Designing a minibinder against a RES domain-containing protein

The target is a RES domain-containing protein from Hyphomicrobiales.

Target sequence: MIIWRISDHATLNGRGGEIASGRWNHSGTRIVYCTDHPSTAMLEILVNIDAEDLPDSYQLLEIEIPDTLAPVSPDLPDGWRDDQQLSRDAFERFCEAAESPIMTAPSVVMPHAFNHLINPRHPDAGSITIKNALRHPLDPRFLG

Starting binder: MRFTKKERKQIRKEMKELWSEFTEKYGEGGTEEDVEDIKEFFKEKFNLNEEELEEFVNYVRLFD

In silico complex, binder last:
Amino acid sequence: MIIWRISDHATLNGRGGEIASGRWNHSGTRIVYCTDHPSTAMLEILVNIDAEDLPDSYQLLEIEIPDTLAPVSPDLPDGWRDDQQLSRDAFERFCEAAESPIMTAPSVVMPHAFNHLINPRHPDAGSITIKNALRHPLDPRFLG
Amino acid sequence: MRFTKKERKQIRKEMKELWSEFTEKYGEGGTEEDVEDIKEFFKEKFNLNEEELEEFVNYVRLFD
Repeated sequence: MIIWRISDHATLNGRGGEIASGRWNHSGTRIVYCTDHPSTAMLEILVNIDAEDLPDSYQLLEIEIPDTLAPVSPDLPDGWRDDQQLSRDAFERFCEAAESPIMTAPSVVMPHAFNHLINPRHPDAGSITIKNALRHPLDPRFLG
Repeated sequence: MRFTKKERKQIRKEMKELWSEFTEKYGEGGTEEDVEDIKEFFKEKFNLNEEELEEFVNYVRLFD
């Protein structure tokens, strides 16, 4: 299965989550934020970063999950879209259960789109690989 | 806002450059104490409070 991430750092160590919280991670938790499609990754950037702060280009990572690894879908309580503690707790429970290195969760920004969230501490996470890294200019129409 | 647009751009640039150095140093073997050392270093170097630190780190980790 192919999943996607926009990042200038071509690694899957998830160290940013140890320093800062995000929608799916408490601060202190390693996590790699990936998506079902490059467009989903771009939408996540566009909703989180003011246009004046957008870079001139971005690096797109093509990431392969072996067919032997099945993503897990979390049990998300009502209201989770408006309460990041619920989504952060859901990833924490997923990590504790250790069924899979990948949790697949709905995007809050686009219906029918998904995030693929990697637990890099999972024993099988080492089989997840970056197949390609492509630097592409950011379309200037995103800058307003 | 405590920082100008130019200052914020410079902080992002410098933190992005340092980010690669710290991820190499702490690799897969880093501890919670190492994480706190990184946070304190960035806060002191860039004169950030905790909320500002999370903002800048989240920017850098999206692109680096």

All structures and outcomes here are predicted rather than measured, and real binding may differ.

1. K16Q removes a positive charge from helix 1 of the starting binder, which has no reliable placement on the target. Swapping in K16Q is predicted to leave an about equally good binder. The candidate also lacks a defined pose, and the start remains the incumbent.

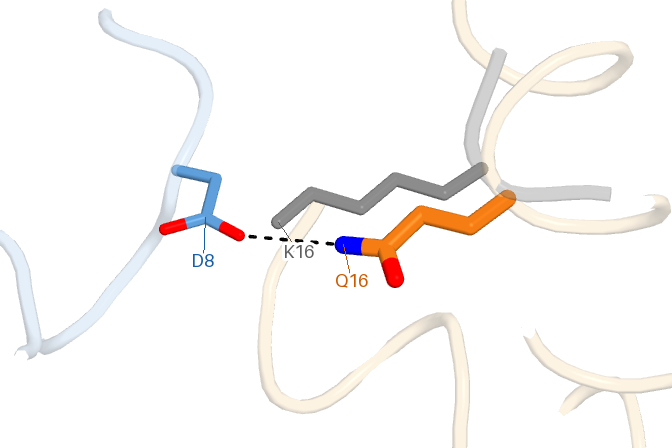
K16Q near target Asp8, with the old side chain in gray, the new one in orange and the target in blue. The close-ups each come from a single predicted structure, whose polar contacts are dashed; the text goes by what most predictions agree on, which may be fewer bonds.

2. Y59I replaces Tyr59 in binder helix 3, a residue with no assignable contacts. In this mutant, predicted target binding is greatly enhanced. A defined pose emerges, with Ile59 against target Asp53. The compact, branched side chain may fit where the phenol ring could not. Y59I is carried forward.

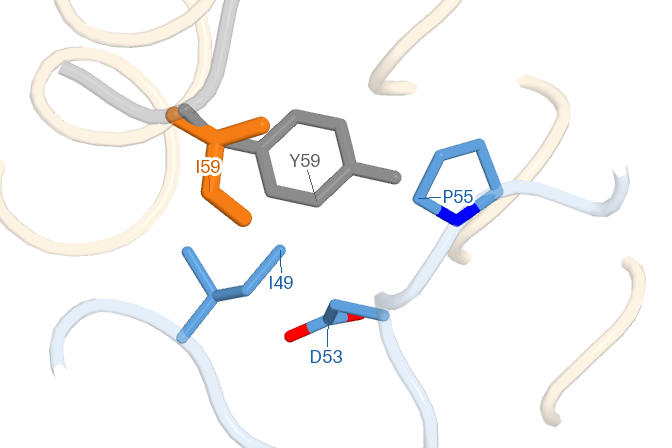
Y59I with target Ile49, Asp53 and Pro55.

3. R12L+E21K+E28D+R61H changes four charged binder residues. Arg12 and Glu28 form salt bridges with target Asp53 and Arg30, respectively, while Glu21 has no regular partner. Arg61 lies on target Gly16, Ala20 and Ser21, hydrogen-bonding to the Ser21 backbone. Under these swaps, modelled binding is essentially unaffected. Leu12 still touches Asp53 without the charge pair, Asp28 keeps its bridge, and His61 hydrogen-bonds to target Asn25 and the Gly17 backbone. Gains and losses may cancel. The incumbent stays.

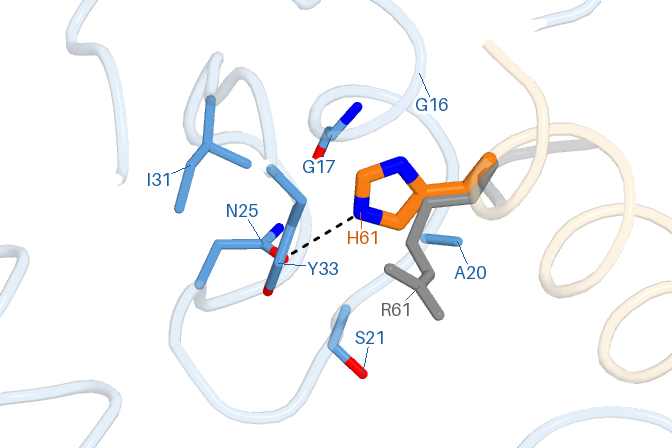
R61H with target Gly16, Gly17, Ala20, Ser21, Asn25 and Tyr33.

4. K9N+N58Y+R61K+L62V alters binder Arg61 again, along with Lys9 (paired with target Asp56), Asn58 (grazing target Ala20, Ser21 and Asn48) and Leu62 (against target Ile45, Asn48 and Ile49). Computed for this set: about unaltered binding. The Asp56 bridge and Ser21 hydrogen bond go, but Tyr58 rests on target Asn48 and Ile49, and the Val62 backbone bonds to target Arg5, perhaps in compensation. None is kept.

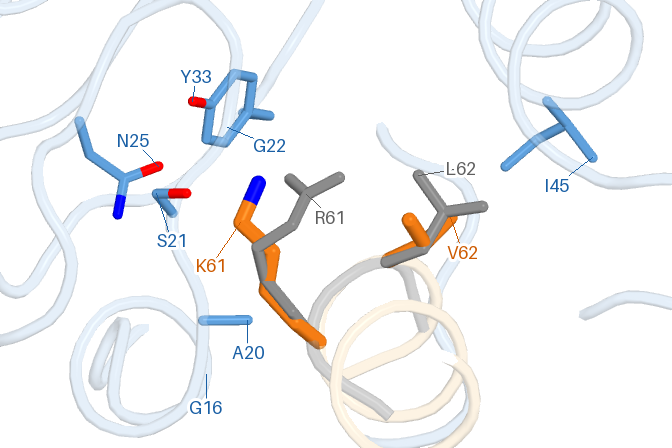
R61K+L62V with target Gly16, Ala20, Ser21 and Ile45.

5. W19E+F22D+V35K+V57W replaces four hydrophobic binder residues. Trp19 covers target Arg15, Glu18 and Ile19, while Phe22 brushes Arg15, Val35 meets Glu18 and Val57 meets Ile19. Carrying these swaps, the binder is expected to be far weaker than the incumbent. It has no dependable pose, plausibly because three new charges and a bulky ring disrupt the nonpolar face around this target helix.

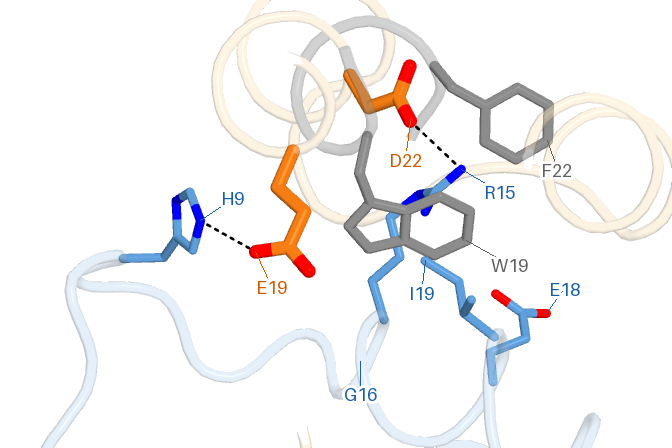
W19E+F22D with target Arg15, Glu18 and Ile19.

6. W19F alone shrinks the binder ring that covers target Arg15, Glu18 and Ile19. Due to this swap, the predicted interaction is severely undermined. The candidate cannot be placed with confidence, which suggests that this incumbent depends on the larger indole.

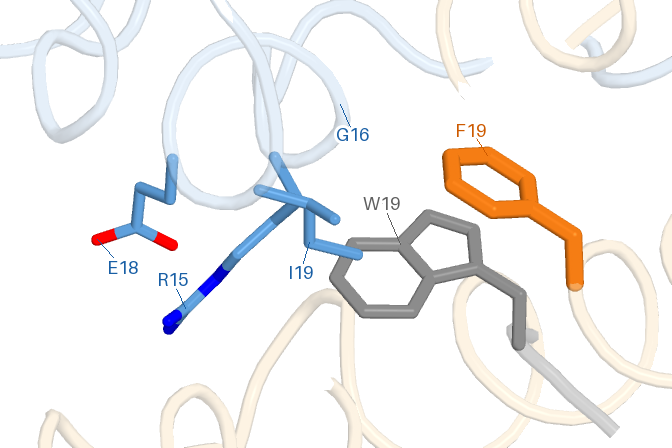
W19F with target Arg15, Gly16, Glu18 and Ile19.

7. F42W enlarges Phe42 in binder helix 2, which touches target Ile19. Swapping in F42W is predicted to leave a much weaker binder. The defined pose is lost, possibly because the present neighbors leave no room for a larger ring.

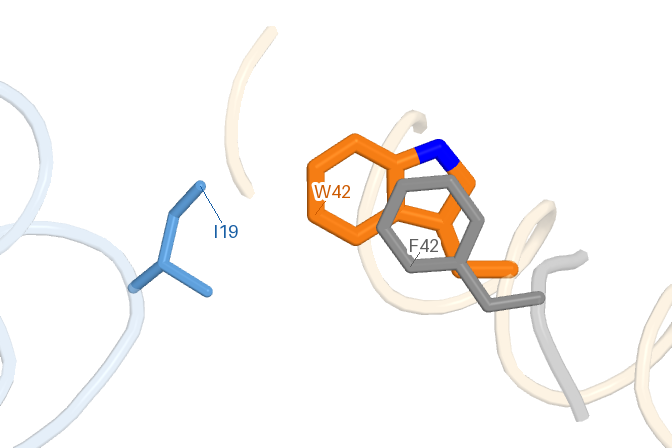
F42W with target Ile19.

8. W19F+T23K+G27K+V57A combines the Trp19 swap with changes at binder Thr23 (against target Arg15), Gly27 (bonded through its backbone to Arg15) and Val57 (against target Ile19). The mutant shows greatly enhanced predicted binding and becomes the incumbent. Phe19 lies on target Arg15, Gly16 and Ile19, and the backbones of binder Lys23 and Tyr26 bond to Arg15. Lys27 and Ala57 make only glancing contact. Binder Phe42 leaves Ile19, and binder Glu28 loses its salt bridge. Since W19F alone was harmful, the gain probably reflects a joint repacking, and no single swap can take the credit.

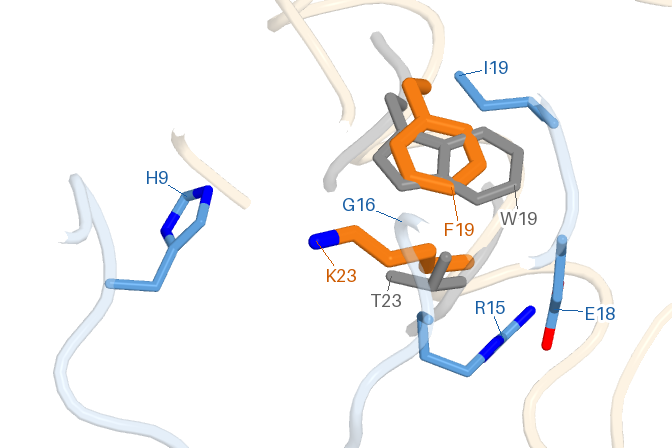
W19F+T23K with target Arg15, Gly16, Glu18 and Ile19.

9. L18D puts an acid in place of Leu18, a binder helix 1 residue with no consistent target contact. Under L18D, modelled binding is far worse. No reliable pose remains. Interface contacts do not explain this, though the leucine may support the binder's own fold, and aspartate is a poor helix former.

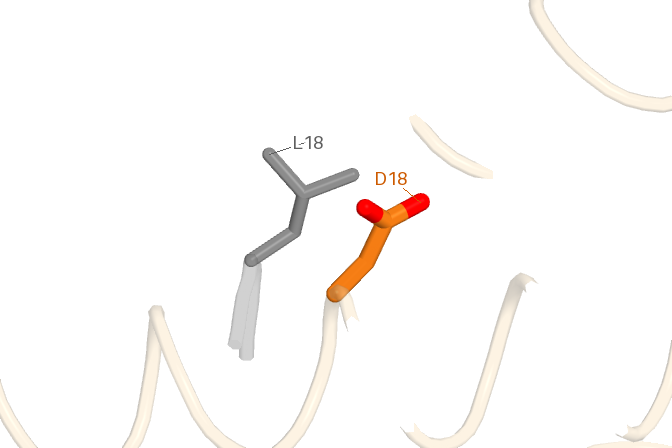
L18D, with no target residue near enough to draw.

10. L62D replaces binder Leu62, which sits against target Ile45 and Asn48 and bonds through its backbone to target Arg5. Computed for L62D: much weaker binding. The candidate has no settled pose. Valine was tolerated within candidate 4, so the likely problem is burying a charge on a partly nonpolar patch.

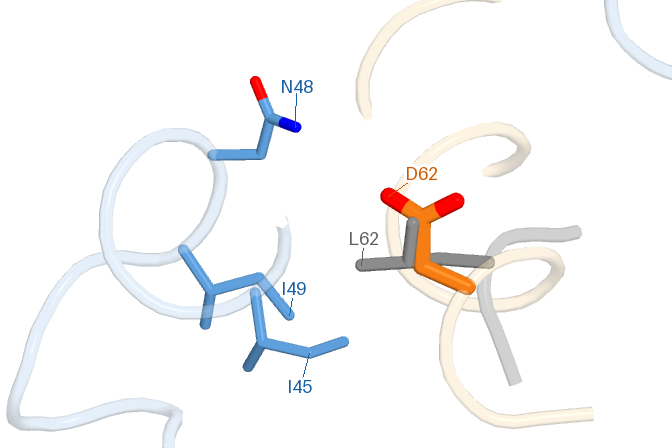
L62D with target Ile45, Asn48 and Ile49.

11. R12L, now alone, removes the binder arginine that leans on target Asp53 and pairs with its charge. Carrying R12L, the binder is predicted to be little different from the incumbent. Leu12 retains the packing, so this salt bridge appears dispensable, perhaps because water screens it. Arg12 stays.

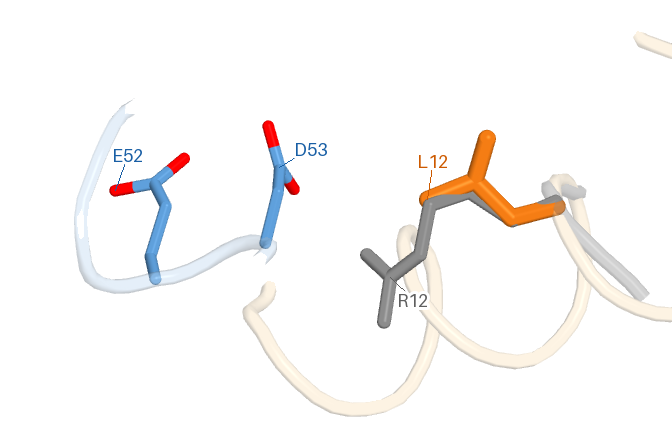
R12L with target Glu52 and Asp53.

12. R61H isolates another swap from candidate 3. Binder Arg61 now stretches over target Gly16, Gly17, Ala20 and Ser21, bonding to the Ser21 backbone. Under R61H, predicted binding is far worse. His61 again bonds to target Gly17 and Asn25, but the Ser21 bond goes, as do the backbone bonds from binder Lys23 and Glu28 to target Arg15 and Arg30. The ring may shift the pose in a way that the earlier background or companion swaps could absorb.

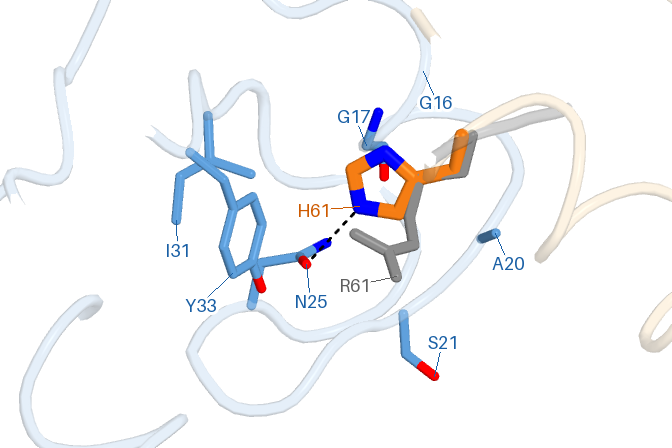
R61H with target Gly16, Gly17, Ser21, Asn25 and Tyr33.

13. K16H replaces binder Lys16, which now forms a salt bridge with target Asp8. Computed for K16H: weaker binding. His16 touches and hydrogen-bonds to target His9 instead, and binder Ile59 loses contact with target Ile49. The new bond seems a poor trade for the charge pair. K16Q was neutral, but in a design with no defined bridge to lose.

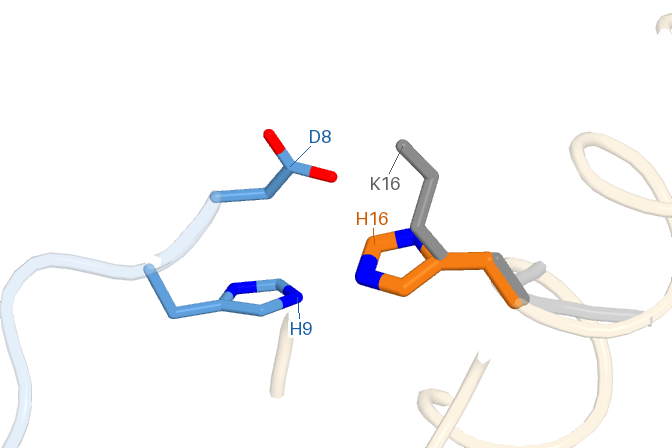
K16H with target Asp8 and His9.

14. R61E reverses the charge of the binder arginine bonded to target Ser21. In this mutant, predicted binding is sharply diminished. Glu61 finds a salt bridge with target Arg5 but leaves target Ala20 and Ser21, and binder Phe19 comes off target Arg15. New hydrogen bonds elsewhere apparently cannot make up for the disturbed fit.

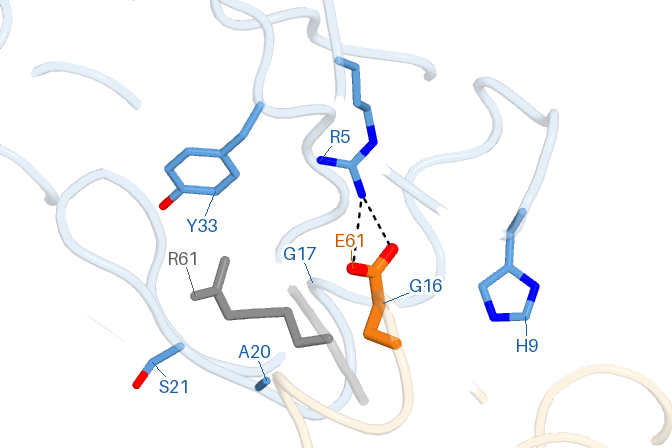
R61E with target Arg5, His9, Gly16, Ala20 and Ser21.

15. F19D+F22D+K39W+D64L changes binder Phe19 (on target Arg15, Gly16 and Ile19), Phe22 (skimming target Arg15 and Glu18), Lys39 (bonded to the target Ile19 backbone) and Asp64 (bonded to target Ser7 and Gly16). Under these swaps, modelled binding is far worse. No trustworthy pose survives. As in candidate 5, acids at binder positions 19 and 22 are suspects, but neither is tested alone.

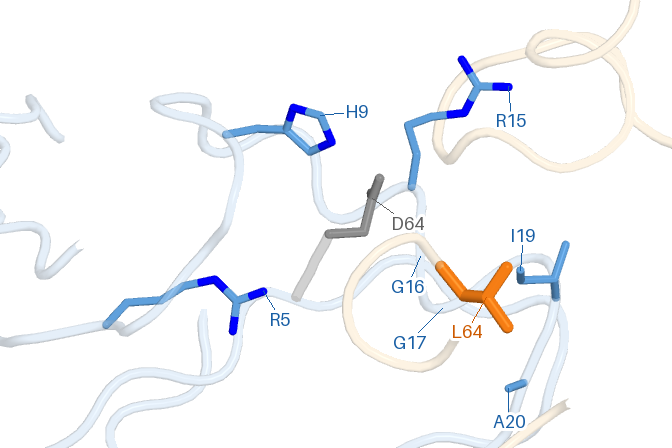
D64L laid onto the earlier design's pose, with target Arg5, His9, Arg15 and Gly16.

16. F42W returns in a background where binder Phe42 has no persistent target contact. Computed for F42W: tighter binding. Trp42 reaches target Ile19, restoring a contact lost in candidate 8. The smaller binder residues Phe19 and Ala57 may provide room that candidate 7 lacked. This candidate becomes the incumbent.

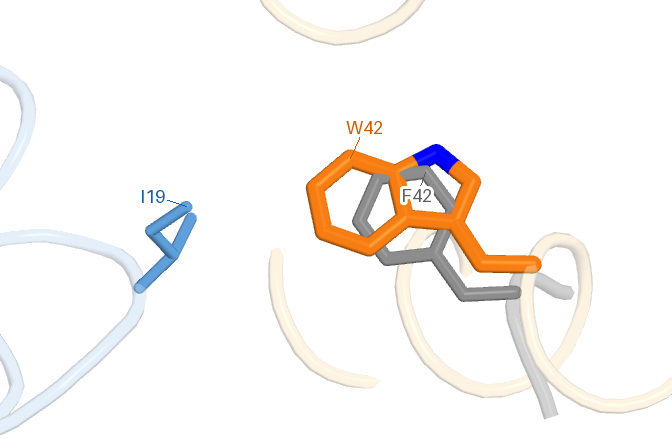
F42W with target Ile19.

17. E28W replaces binder loop residue Glu28, whose backbone bonds to target Arg30. Carrying E28W, the binder is expected to be weaker than the incumbent. Trp28 keeps that bond and adds nothing, so the contacts leave the drop unexplained. Longer-range attraction between an acid and Arg30 may matter, consistent with the aspartate tolerated in candidate 3.

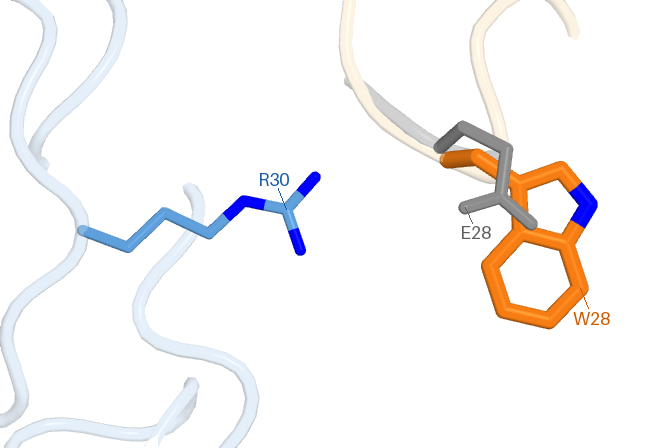
E28W with target Arg30.

18. R61T shortens the binder side chain spanning target Gly16, Ala20 and Ser21. Due to R61T, the predicted interaction is strongly undermined. Thr61 touches target Gly16, Ile19 and Ala20 but makes no Ser21 bond, and binder Lys9 loses its bridge to target Asp56. Threonine probably lacks the reach and charge that arginine offers here.

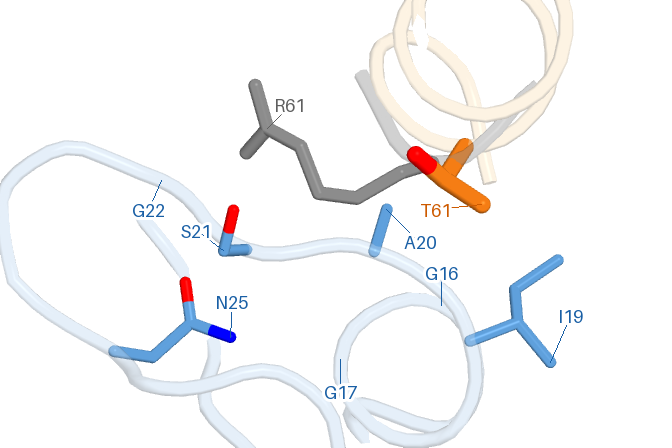
R61T with target Gly16, Ile19, Ala20 and Ser21.

The best design is candidate 16, which carries W19F+T23K+G27K+F42W+V57A+Y59I. It has a confidently modelled interface and is predicted to bind far better than the start.

Final binder: MRFTKKERKQIRKEMKELFSEFKEKYKEGGTEEDVEDIKEFWKEKFNLNEEELEEFANIVRLFD

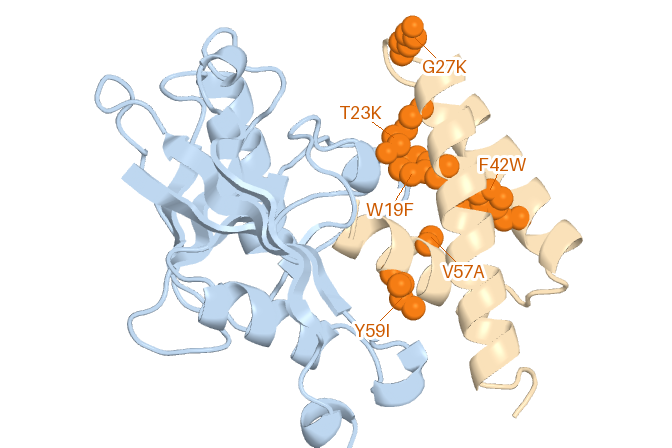
The final complex, with the target in pale blue, the binder in pale orange and side chains that differ from the start as orange spheres.

The predictions favor a hydrophobic cluster around target Ile19, built from binder Phe19, Val35, Trp42 and Val60. Side-chain sizes here are best chosen together, since W19F and F42W are each harmful in one background yet both belong to the best design. Backbone hydrogen bonds from binder Lys23 and Tyr26 hold the nearby target Arg15.

On binder helix 3, the predictions favor isoleucine over tyrosine at 59 and a nonpolar residue at 62. Together with binder Phe63, these cover target Ile45 and Ile49. Position 61 prefers a long, positive arginine that reaches the target Ser21 backbone, with lysine and histidine tolerated only among other swaps in an earlier background. Binder Lys16 opposite target Asp8 and an acid at 28 near target Arg30 are also favored, whereas the charge at 12 appears optional.

The predictions argue against acids at binder positions 18, 61 and 62, threonine at 61 and, less certainly, acids at 19 and 22. A new salt bridge or hydrogen bond is no assurance of better predicted binding when established contacts are lost in exchange.